Interviewer: The target is exodeoxyribonuclease III from Betaproteobacteria: MPKIVSANLNGIRSAAKKGFFEWLQKEAPDFVCVQELKAQAADMTEDFLAPAGYVGHFHYAQKKGYSGVGVYSRRQPDSVRIGFGNTEFDDEGRYVECDYGDLTVISVFGRSCCWLF

The starting binder is a nanobody, numbered sequentially along its chain: QVQLVESGGGLVQAGDSLRVSCAGSGFTFSDYAVGWFRQAPGKEREFVASILSDGNTIYADSVRGRFTISRDNAESMMYLQMNSLKPEDTAVYYCAALANPRFMTPRPEEYNYWGQGTQVTVSS

Modelled complex:
Amino acid sequence: MPKIVSANLNGIRSAAKKGFFEWLQKEAPDFVCVQELKAQAADMTEDFLAPAGYVGHFHYAQKKGYSGVGVYSRRQPDSVRIGFGNTEFDDEGRYVECDYGDLTVISVFGRSCCWLF
Amino acid sequence: QVQLVESGGGLVQAGDSLRVSCAGSGFTFSDYAVGWFRQAPGKEREFVASILSDGNTIYADSVRGRFTISRDNAESMMYLQMNSLKPEDTAVYYCAALANPRFMTPRPEEYNYWGQGTQVTVSS
């Protein structure tokens, strides 16, 4: 069974200062669903986008310092879908879906759900 | 009339770098997911990389770490920087666009528009 972790970052920049990426390297889970990025694409450094050994995929809110979800994984997904497909809801950065073929991982705001198929 | 035009292909030595480009016209570039595919002689067309307007990317395992996809929505351009090229990278490289700006997929049948291709040849 893959090791899957859900983490509410309460701000990715703040979480980085508190050791989130050091924890990620040490514990090395197969997948991490993150919530409350509180950052937009322009705020993301390379270390946040692709920490060593991981790839990341994100849904950012239009509003600064608000919401945002992501999936870090140790393997590249086959397909990635950003948002629910509804512009009214998708401005808030609440949904990213990564399909790995045998496994689909979904990070949603408030709670992360991981599905095996 | 949607058009995608690749350029920048050529003959290089193994270990060299090469940058290929794709120019889009006839559509709003930022409304599309865009990507690169390649086809070697006698093989099926295979996925290389894709990028969304928000910077999300995926890469095929065979190129991850060596190739970098990028896009410039204002100029309607997509790029593929290919480093540490291997003879196995020899192929015709195709630009493709998918009319769903929030979906990246390796399945060629999902893409709506295709370029004519540019040849990349890597000699040993």

Designer: All structures and binding changes here are computed predictions, unconfirmed by measurement.

Interviewer: Is the binder with threonine in place of Ile58 and arginine in place of Thr105 a gain or a loss?

Designer: A large predicted loss. In the starting binder, Ile58 in CDR2 rests against target His57 and Gln76, while Thr105 in CDR3 hydrogen-bonds to target Ser79. The mutant has no reliable pose. Threonine may offer too little nonpolar surface, or arginine may be too long for its site.

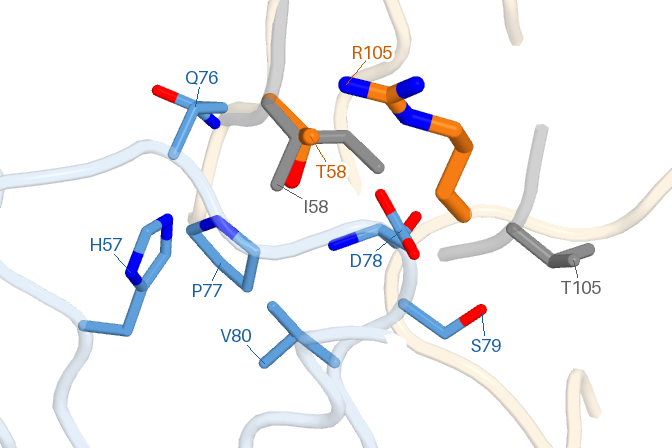
Threonine in place of Ile58 and arginine in place of Thr105 near target His57, Gln76 and Ser79, with old side chains gray, new ones orange and target residues blue. In every panel, a dashed line is a polar contact in that particular model; some don't hold up in repeat predictions, and the text doesn't count them.

Interviewer: How would you categorise isoleucine in place of Thr57 with lysine in place of Asn100?

Designer: Strongly affinity-reducing, by prediction. Binder Thr57 hydrogen-bonds through its backbone to target His57, and binder Asn100 grazes target Arg81. Lysine could be repelled by that arginine, but the mutant cannot be placed with confidence, so this is conjecture.

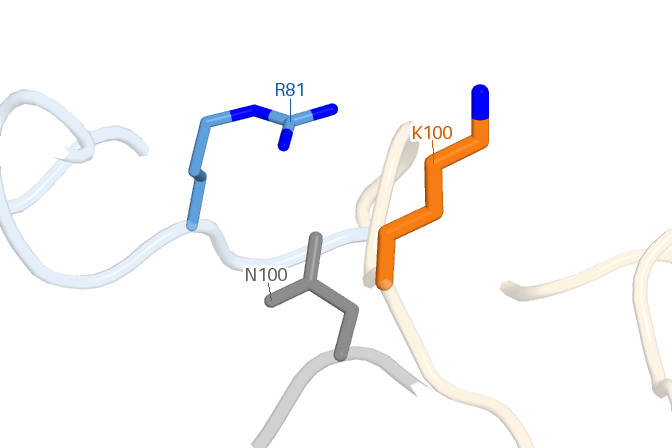
Lysine in place of Asn100, laid onto the earlier pose beside target Arg81.

Interviewer: With leucine in place of Arg102 and tyrosine in place of Phe103, how well does it bind?

Designer: Less well than the incumbent, in the model. In CDR3, leucine keeps the backbone hydrogen bond and packing with target Ile82 but loses arginine's hydrogen bond to target His59. Tyrosine still lies against target Arg81 and adds target Ser79, which loses its bond to binder Thr105. The missing polar contacts may outweigh the added packing.

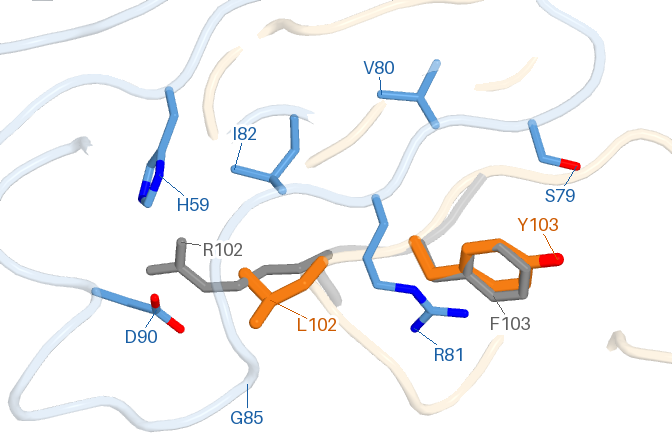
Leucine in place of Arg102 and tyrosine in place of Phe103, with target His59, Ser79, Arg81 and Ile82.

Interviewer: Phenylalanine in place of both Tyr59 and Arg107: gain or loss?

Designer: A heavy computed loss. Binder Tyr59 only brushes target Gln76, as binder Arg107 does target Ser79, and no dependable pose emerges afterwards. Both mutations remove polar groups, but such faint contacts don't explain the drop.

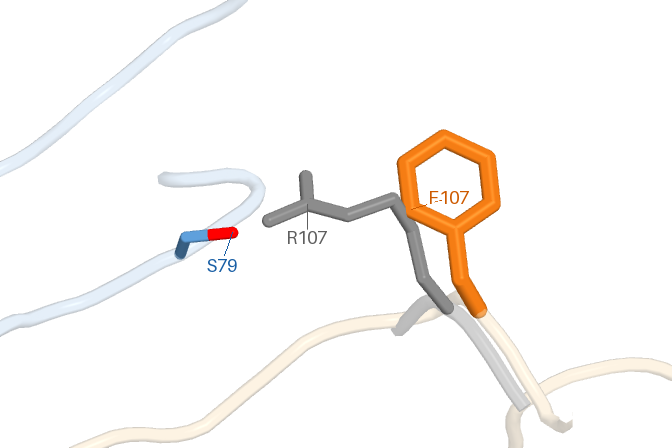
Phenylalanine in place of Arg107, laid onto the earlier pose beside target Ser79.

Interviewer: Categorise serine in place of Asn100 with tyrosine in place of Phe103.

Designer: Affinity-reducing, as modelled. Serine gives up a light touch on target Arg81, while tyrosine stays against that residue. Elsewhere, binder Ile58 leaves target His57. Both mutants carrying this tyrosine fare worse, suggesting its hydroxyl is unhelpful, though neither isolates it.

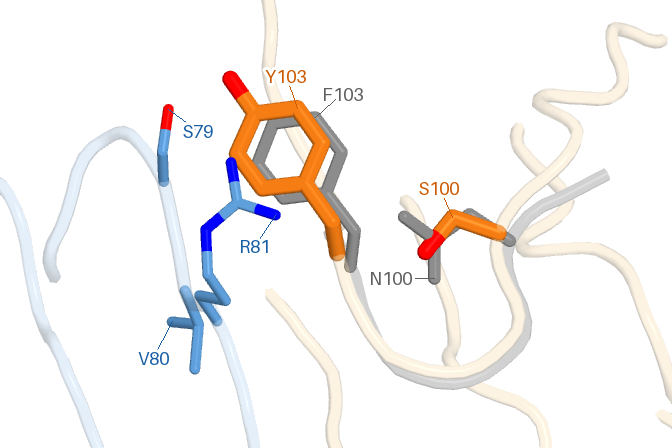
Tyrosine in place of Phe103 and serine in place of Asn100, with target Ser79, Val80 and Arg81.

Interviewer: How well does it bind with threonine in place of Asp54 and leucine in place of Asn56?

Designer: Far less well, the prediction says. In CDR2, Asp54 only skims the target, but Asn56 hydrogen-bonds to the backbone of target Phe58. Leucine's side chain cannot make that bond, which may be why the mutant finds no convincing pose.

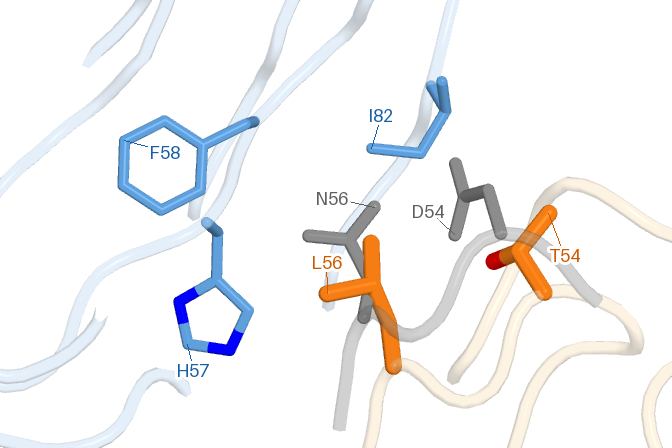
Leucine in place of Asn56 and threonine in place of Asp54, with target His57, Phe58 and Ile82.

Interviewer: Is glutamine in place of Asn56, with isoleucine in place of Met104, a gain or a loss?

Designer: A large predicted gain, and this mutant replaces the starting binder as the incumbent. Glutamine keeps the bond to the backbone of target Phe58 and also nestles against target His57 and Phe58, plausibly because it is one carbon longer. Isoleucine in CDR3 retains the backbone bond to target Val80, without methionine's packing. Binder Ile58 trades target His57 for Pro77, Ser79 and Val80, while binder Arg102 and Thr105 lose their bonds to target His59 and Ser79, respectively. Broader CDR2 packing may explain the gain, but neither mutation can take sole credit.

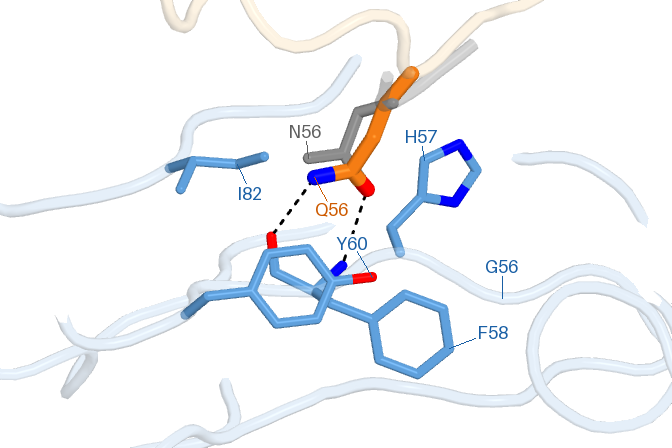
Glutamine in place of Asn56, with target His57, Phe58 and Ile82.

Interviewer: How do you class phenylalanine in place of Arg102 with valine in place of Thr105?

Designer: Sharply affinity-reducing, by computation. The incumbent's Arg102 holds target Ile82 and forms a salt bridge with target Asp90, while its Thr105 lightly touches target Asp78 and Ser79. The mutant's placement is uncertain, but phenylalanine cannot supply the charge and valine lacks the hydroxyl. Either could matter.

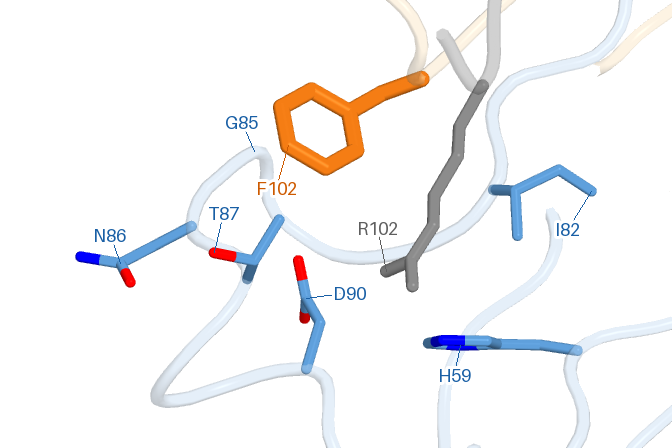
Phenylalanine in place of Arg102, with target His59, Ile82 and Asp90.

Interviewer: How is binding with glutamate in place of Asp54 and threonine in place of Ile58?

Designer: Predicted to be weaker than before. Glutamate stays peripheral, grazing target Phe58 as well as Ile82. Threonine exchanges packing against target Gln76, Pro77, Ser79 and Val80 for hydrogen bonds to that glutamine and the proline's backbone. Polar groups must shed water to form such bonds, so they may not repay the lost packing.

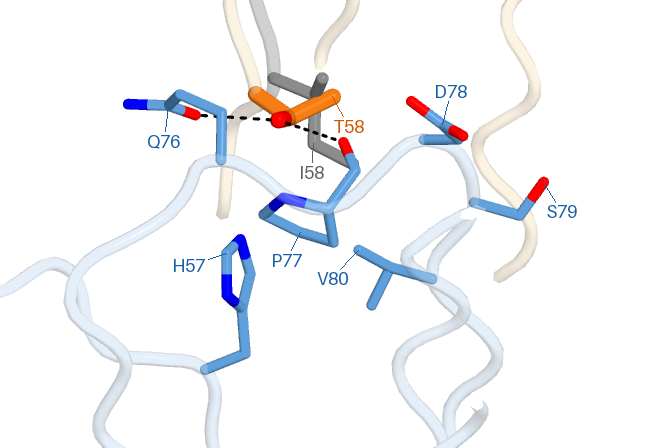
Threonine in place of Ile58, with target Gln76, Pro77, Ser79 and Val80.

Interviewer: Gain or loss for phenylalanine in place of Leu52 and isoleucine in place of Pro106?

Designer: Seemingly neither; the prediction is a wash, so the incumbent stays. Phenylalanine in CDR2 reaches target Val80 as well as Ile82. Isoleucine in CDR3 still sits against target Asp78 and, having the amide hydrogen that proline lacks, adds a backbone bond to it. Other changes may cancel out: binder Arg102 regains target His59, for example, while binder Gln56 and Ile58 lose some packing.

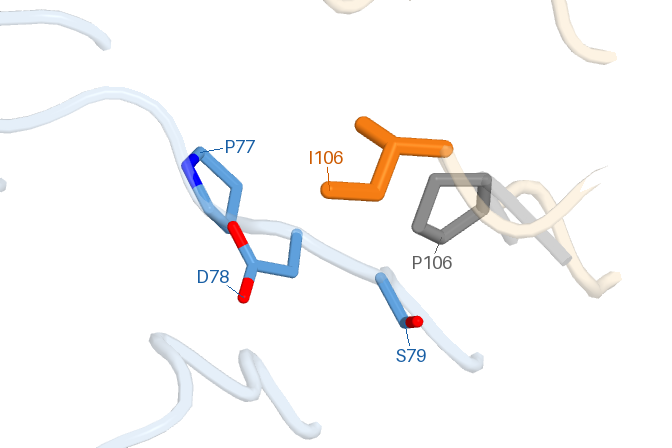
Isoleucine in place of Pro106, with target Pro77, Asp78 and Ser79.

Interviewer: Categorise glutamine in place of Asn100 with lysine in place of Arg102.

Designer: Affinity-reducing, in the model. Glutamine loses the faint contact with target Arg81. Lysine preserves the backbone bond and packing with target Ile82, but not the salt bridge to target Asp90. Positive charge alone seems insufficient, perhaps because the bridge needs arginine's longer reach.

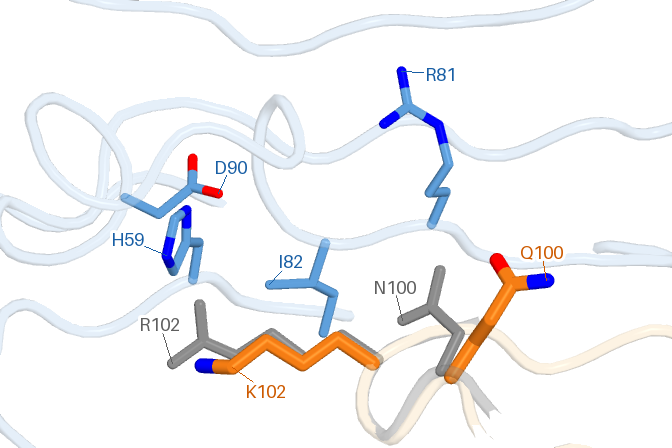
Lysine in place of Arg102 and glutamine in place of Asn100, with target Arg81, Ile82 and Asp90.

Interviewer: With phenylalanine in place of Leu52 and valine in place of Thr105, how well does it bind?

Designer: Much less well, by prediction. Binder Leu52 leans on target Ile82 and binder Thr105 skims target Asp78 and Ser79, but their replacements yield no trustworthy pose. The same phenylalanine is tolerated alongside binder Ile106, so suspicion falls on valine, which has threonine's shape without its hydroxyl.

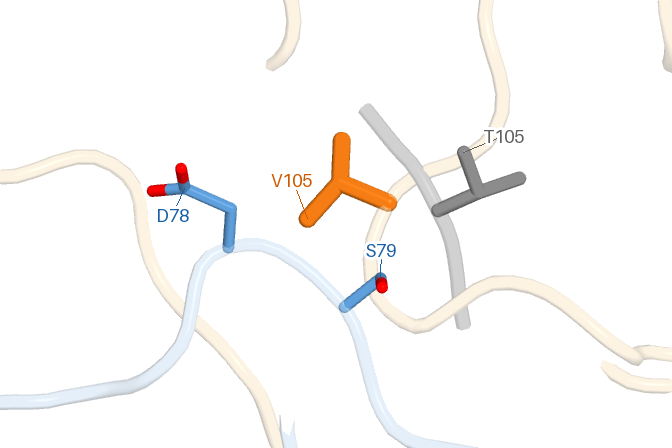
Valine in place of Thr105, laid onto the earlier pose beside target Asp78 and Ser79.

Interviewer: Is serine in place of Ala33, with lysine in place of Pro106, a gain or a loss?

Designer: A computed gain, and both mutations join the incumbent. Position 33 in CDR1 makes no lasting target contact either way. Lysine keeps the packing against target Asp78 and adds both a backbone bond and a salt bridge to it. Binder Phe103 and Thr105 settle against target Ser79, and binder Ile104 against target Val80, while binder Ile58 retains only target Pro77. Isoleucine at 106 also makes the backbone bond, so the charge is a plausible advantage, though serine may contribute indirectly.

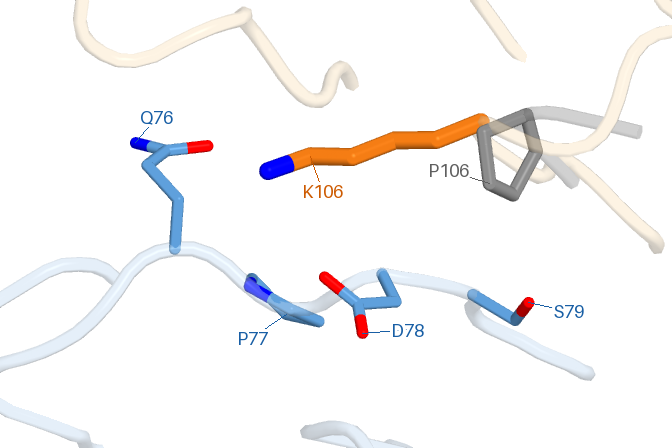
Lysine in place of Pro106, with target Pro77, Asp78 and Ser79.

Interviewer: Which category fits valine in place of Ile58 with leucine in place of Thr105?

Designer: Strongly affinity-reducing, as predicted. Valine maintains the contact with target Pro77, but leucine loses threonine's hydrogen bond and close fit to target Ser79. Binder Phe103 and Ile104 lose packing too, and binder Arg107 loses a salt bridge to target Asp99. The bulkier leucine may unsettle this whole stretch of CDR3.

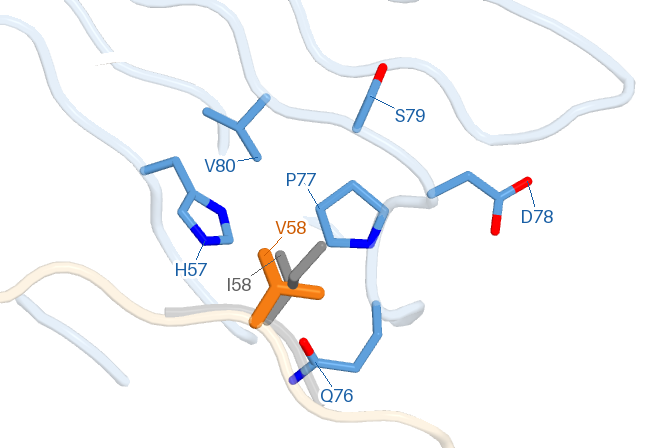
Valine in place of Ile58, with target Gln76, Pro77 and Ser79.

Interviewer: How does it bind with valine in place of Asn100 and isoleucine in place of Phe103?

Designer: It is expected to bind less well. Valine drops asparagine's slight contact with target Arg81. Isoleucine still meets that arginine but no longer target Ser79, and binder Arg102 loses its bridge to target Asp90. A flat ring may span this strand better than a branched side chain.

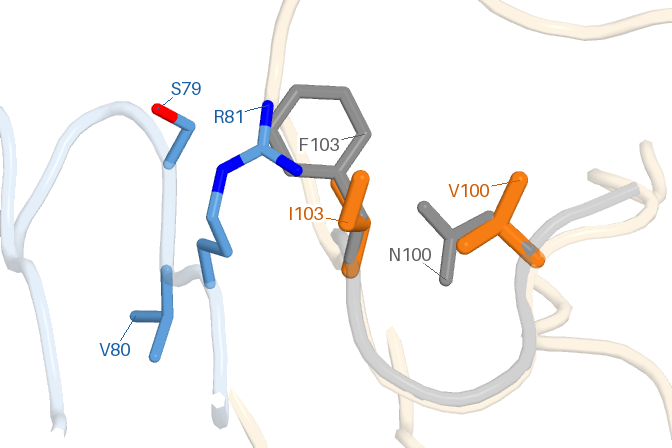
Isoleucine in place of Phe103 and valine in place of Asn100, with target Ser79, Val80 and Arg81.

Interviewer: Leucine in place of Ile58 and glutamine in place of Ile104: gain or loss?

Designer: A modelled loss. Leucine still rests on target Pro77, while glutamine keeps the backbone bond to target Val80 but loses the packing. Binder Gln56 slips off target His57, and binder Thr57 and Tyr59 lose backbone bonds to target His57 and Gln76, respectively. Altered branching may shift CDR2, or polar glutamine may suit the target's valine poorly.

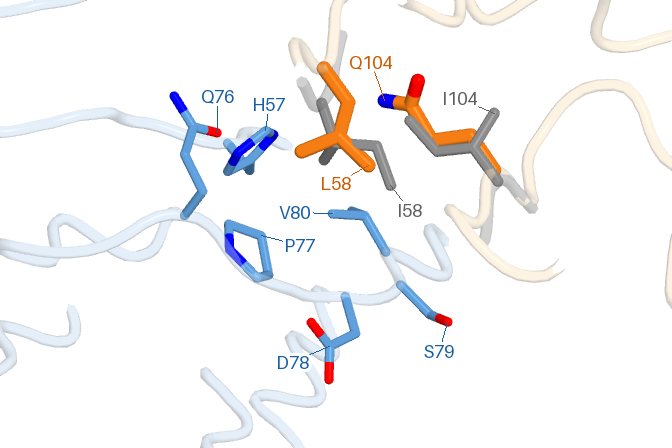
Leucine in place of Ile58 and glutamine in place of Ile104, with target His57, Gln76, Pro77 and Val80.

Interviewer: Which design is best overall?

Designer: The incumbent carrying Ser33, Gln56, Ile104 and Lys106 has a confidently modelled interface and is predicted to bind far better than the start: QVQLVESGGGLVQAGDSLRVSCAGSGFTFSDYSVGWFRQAPGKEREFVASILSDGQTIYADSVRGRFTISRDNAESMMYLQMNSLKPEDTAVYYCAALANPRFITKRPEEYNYWGQGTQVTVSS

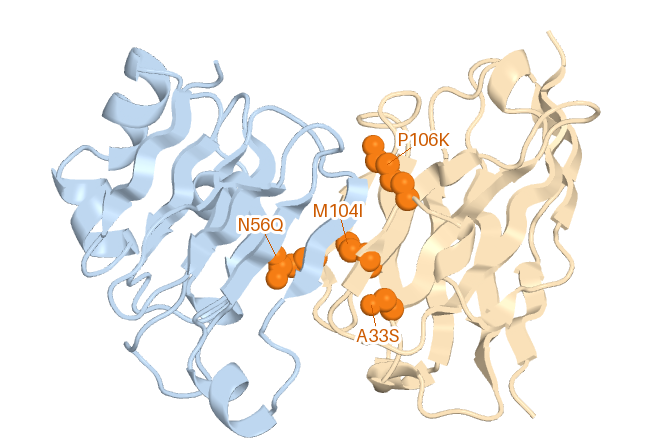
The whole final complex, target pale blue and binder pale orange, with side chains that differ from the start as orange spheres.

Interviewer: What does this target want from a binder?

Designer: The predictions favor CDR3 running along a target strand, with binder positions 102, 104 and 106 bonded backbone to backbone with target Ile82, Val80 and Asp78. Positive side chains meet the surrounding acids: binder Arg102, Lys106 and Arg107 pair with target Asp90, Asp78 and Asp99, respectively. Between them, the favored choices are phenylalanine at 103, nonpolar isoleucine at 104 and a small, hydroxyl-bearing threonine at 105 for target Ser79.

In CDR2, they favor glutamine at 56 for target His57 and Phe58, isoleucine at 58 for target Pro77, a nonpolar residue at 52 for target Ile82, and intact backbone bonds from 57 and 59. Because the mutations come in pairs, these individual preferences are inferences. The predictions argue most against replacing binder Thr105 or Arg102, and also discourage removing the amide at 56 or putting polar side chains at 58 or 104.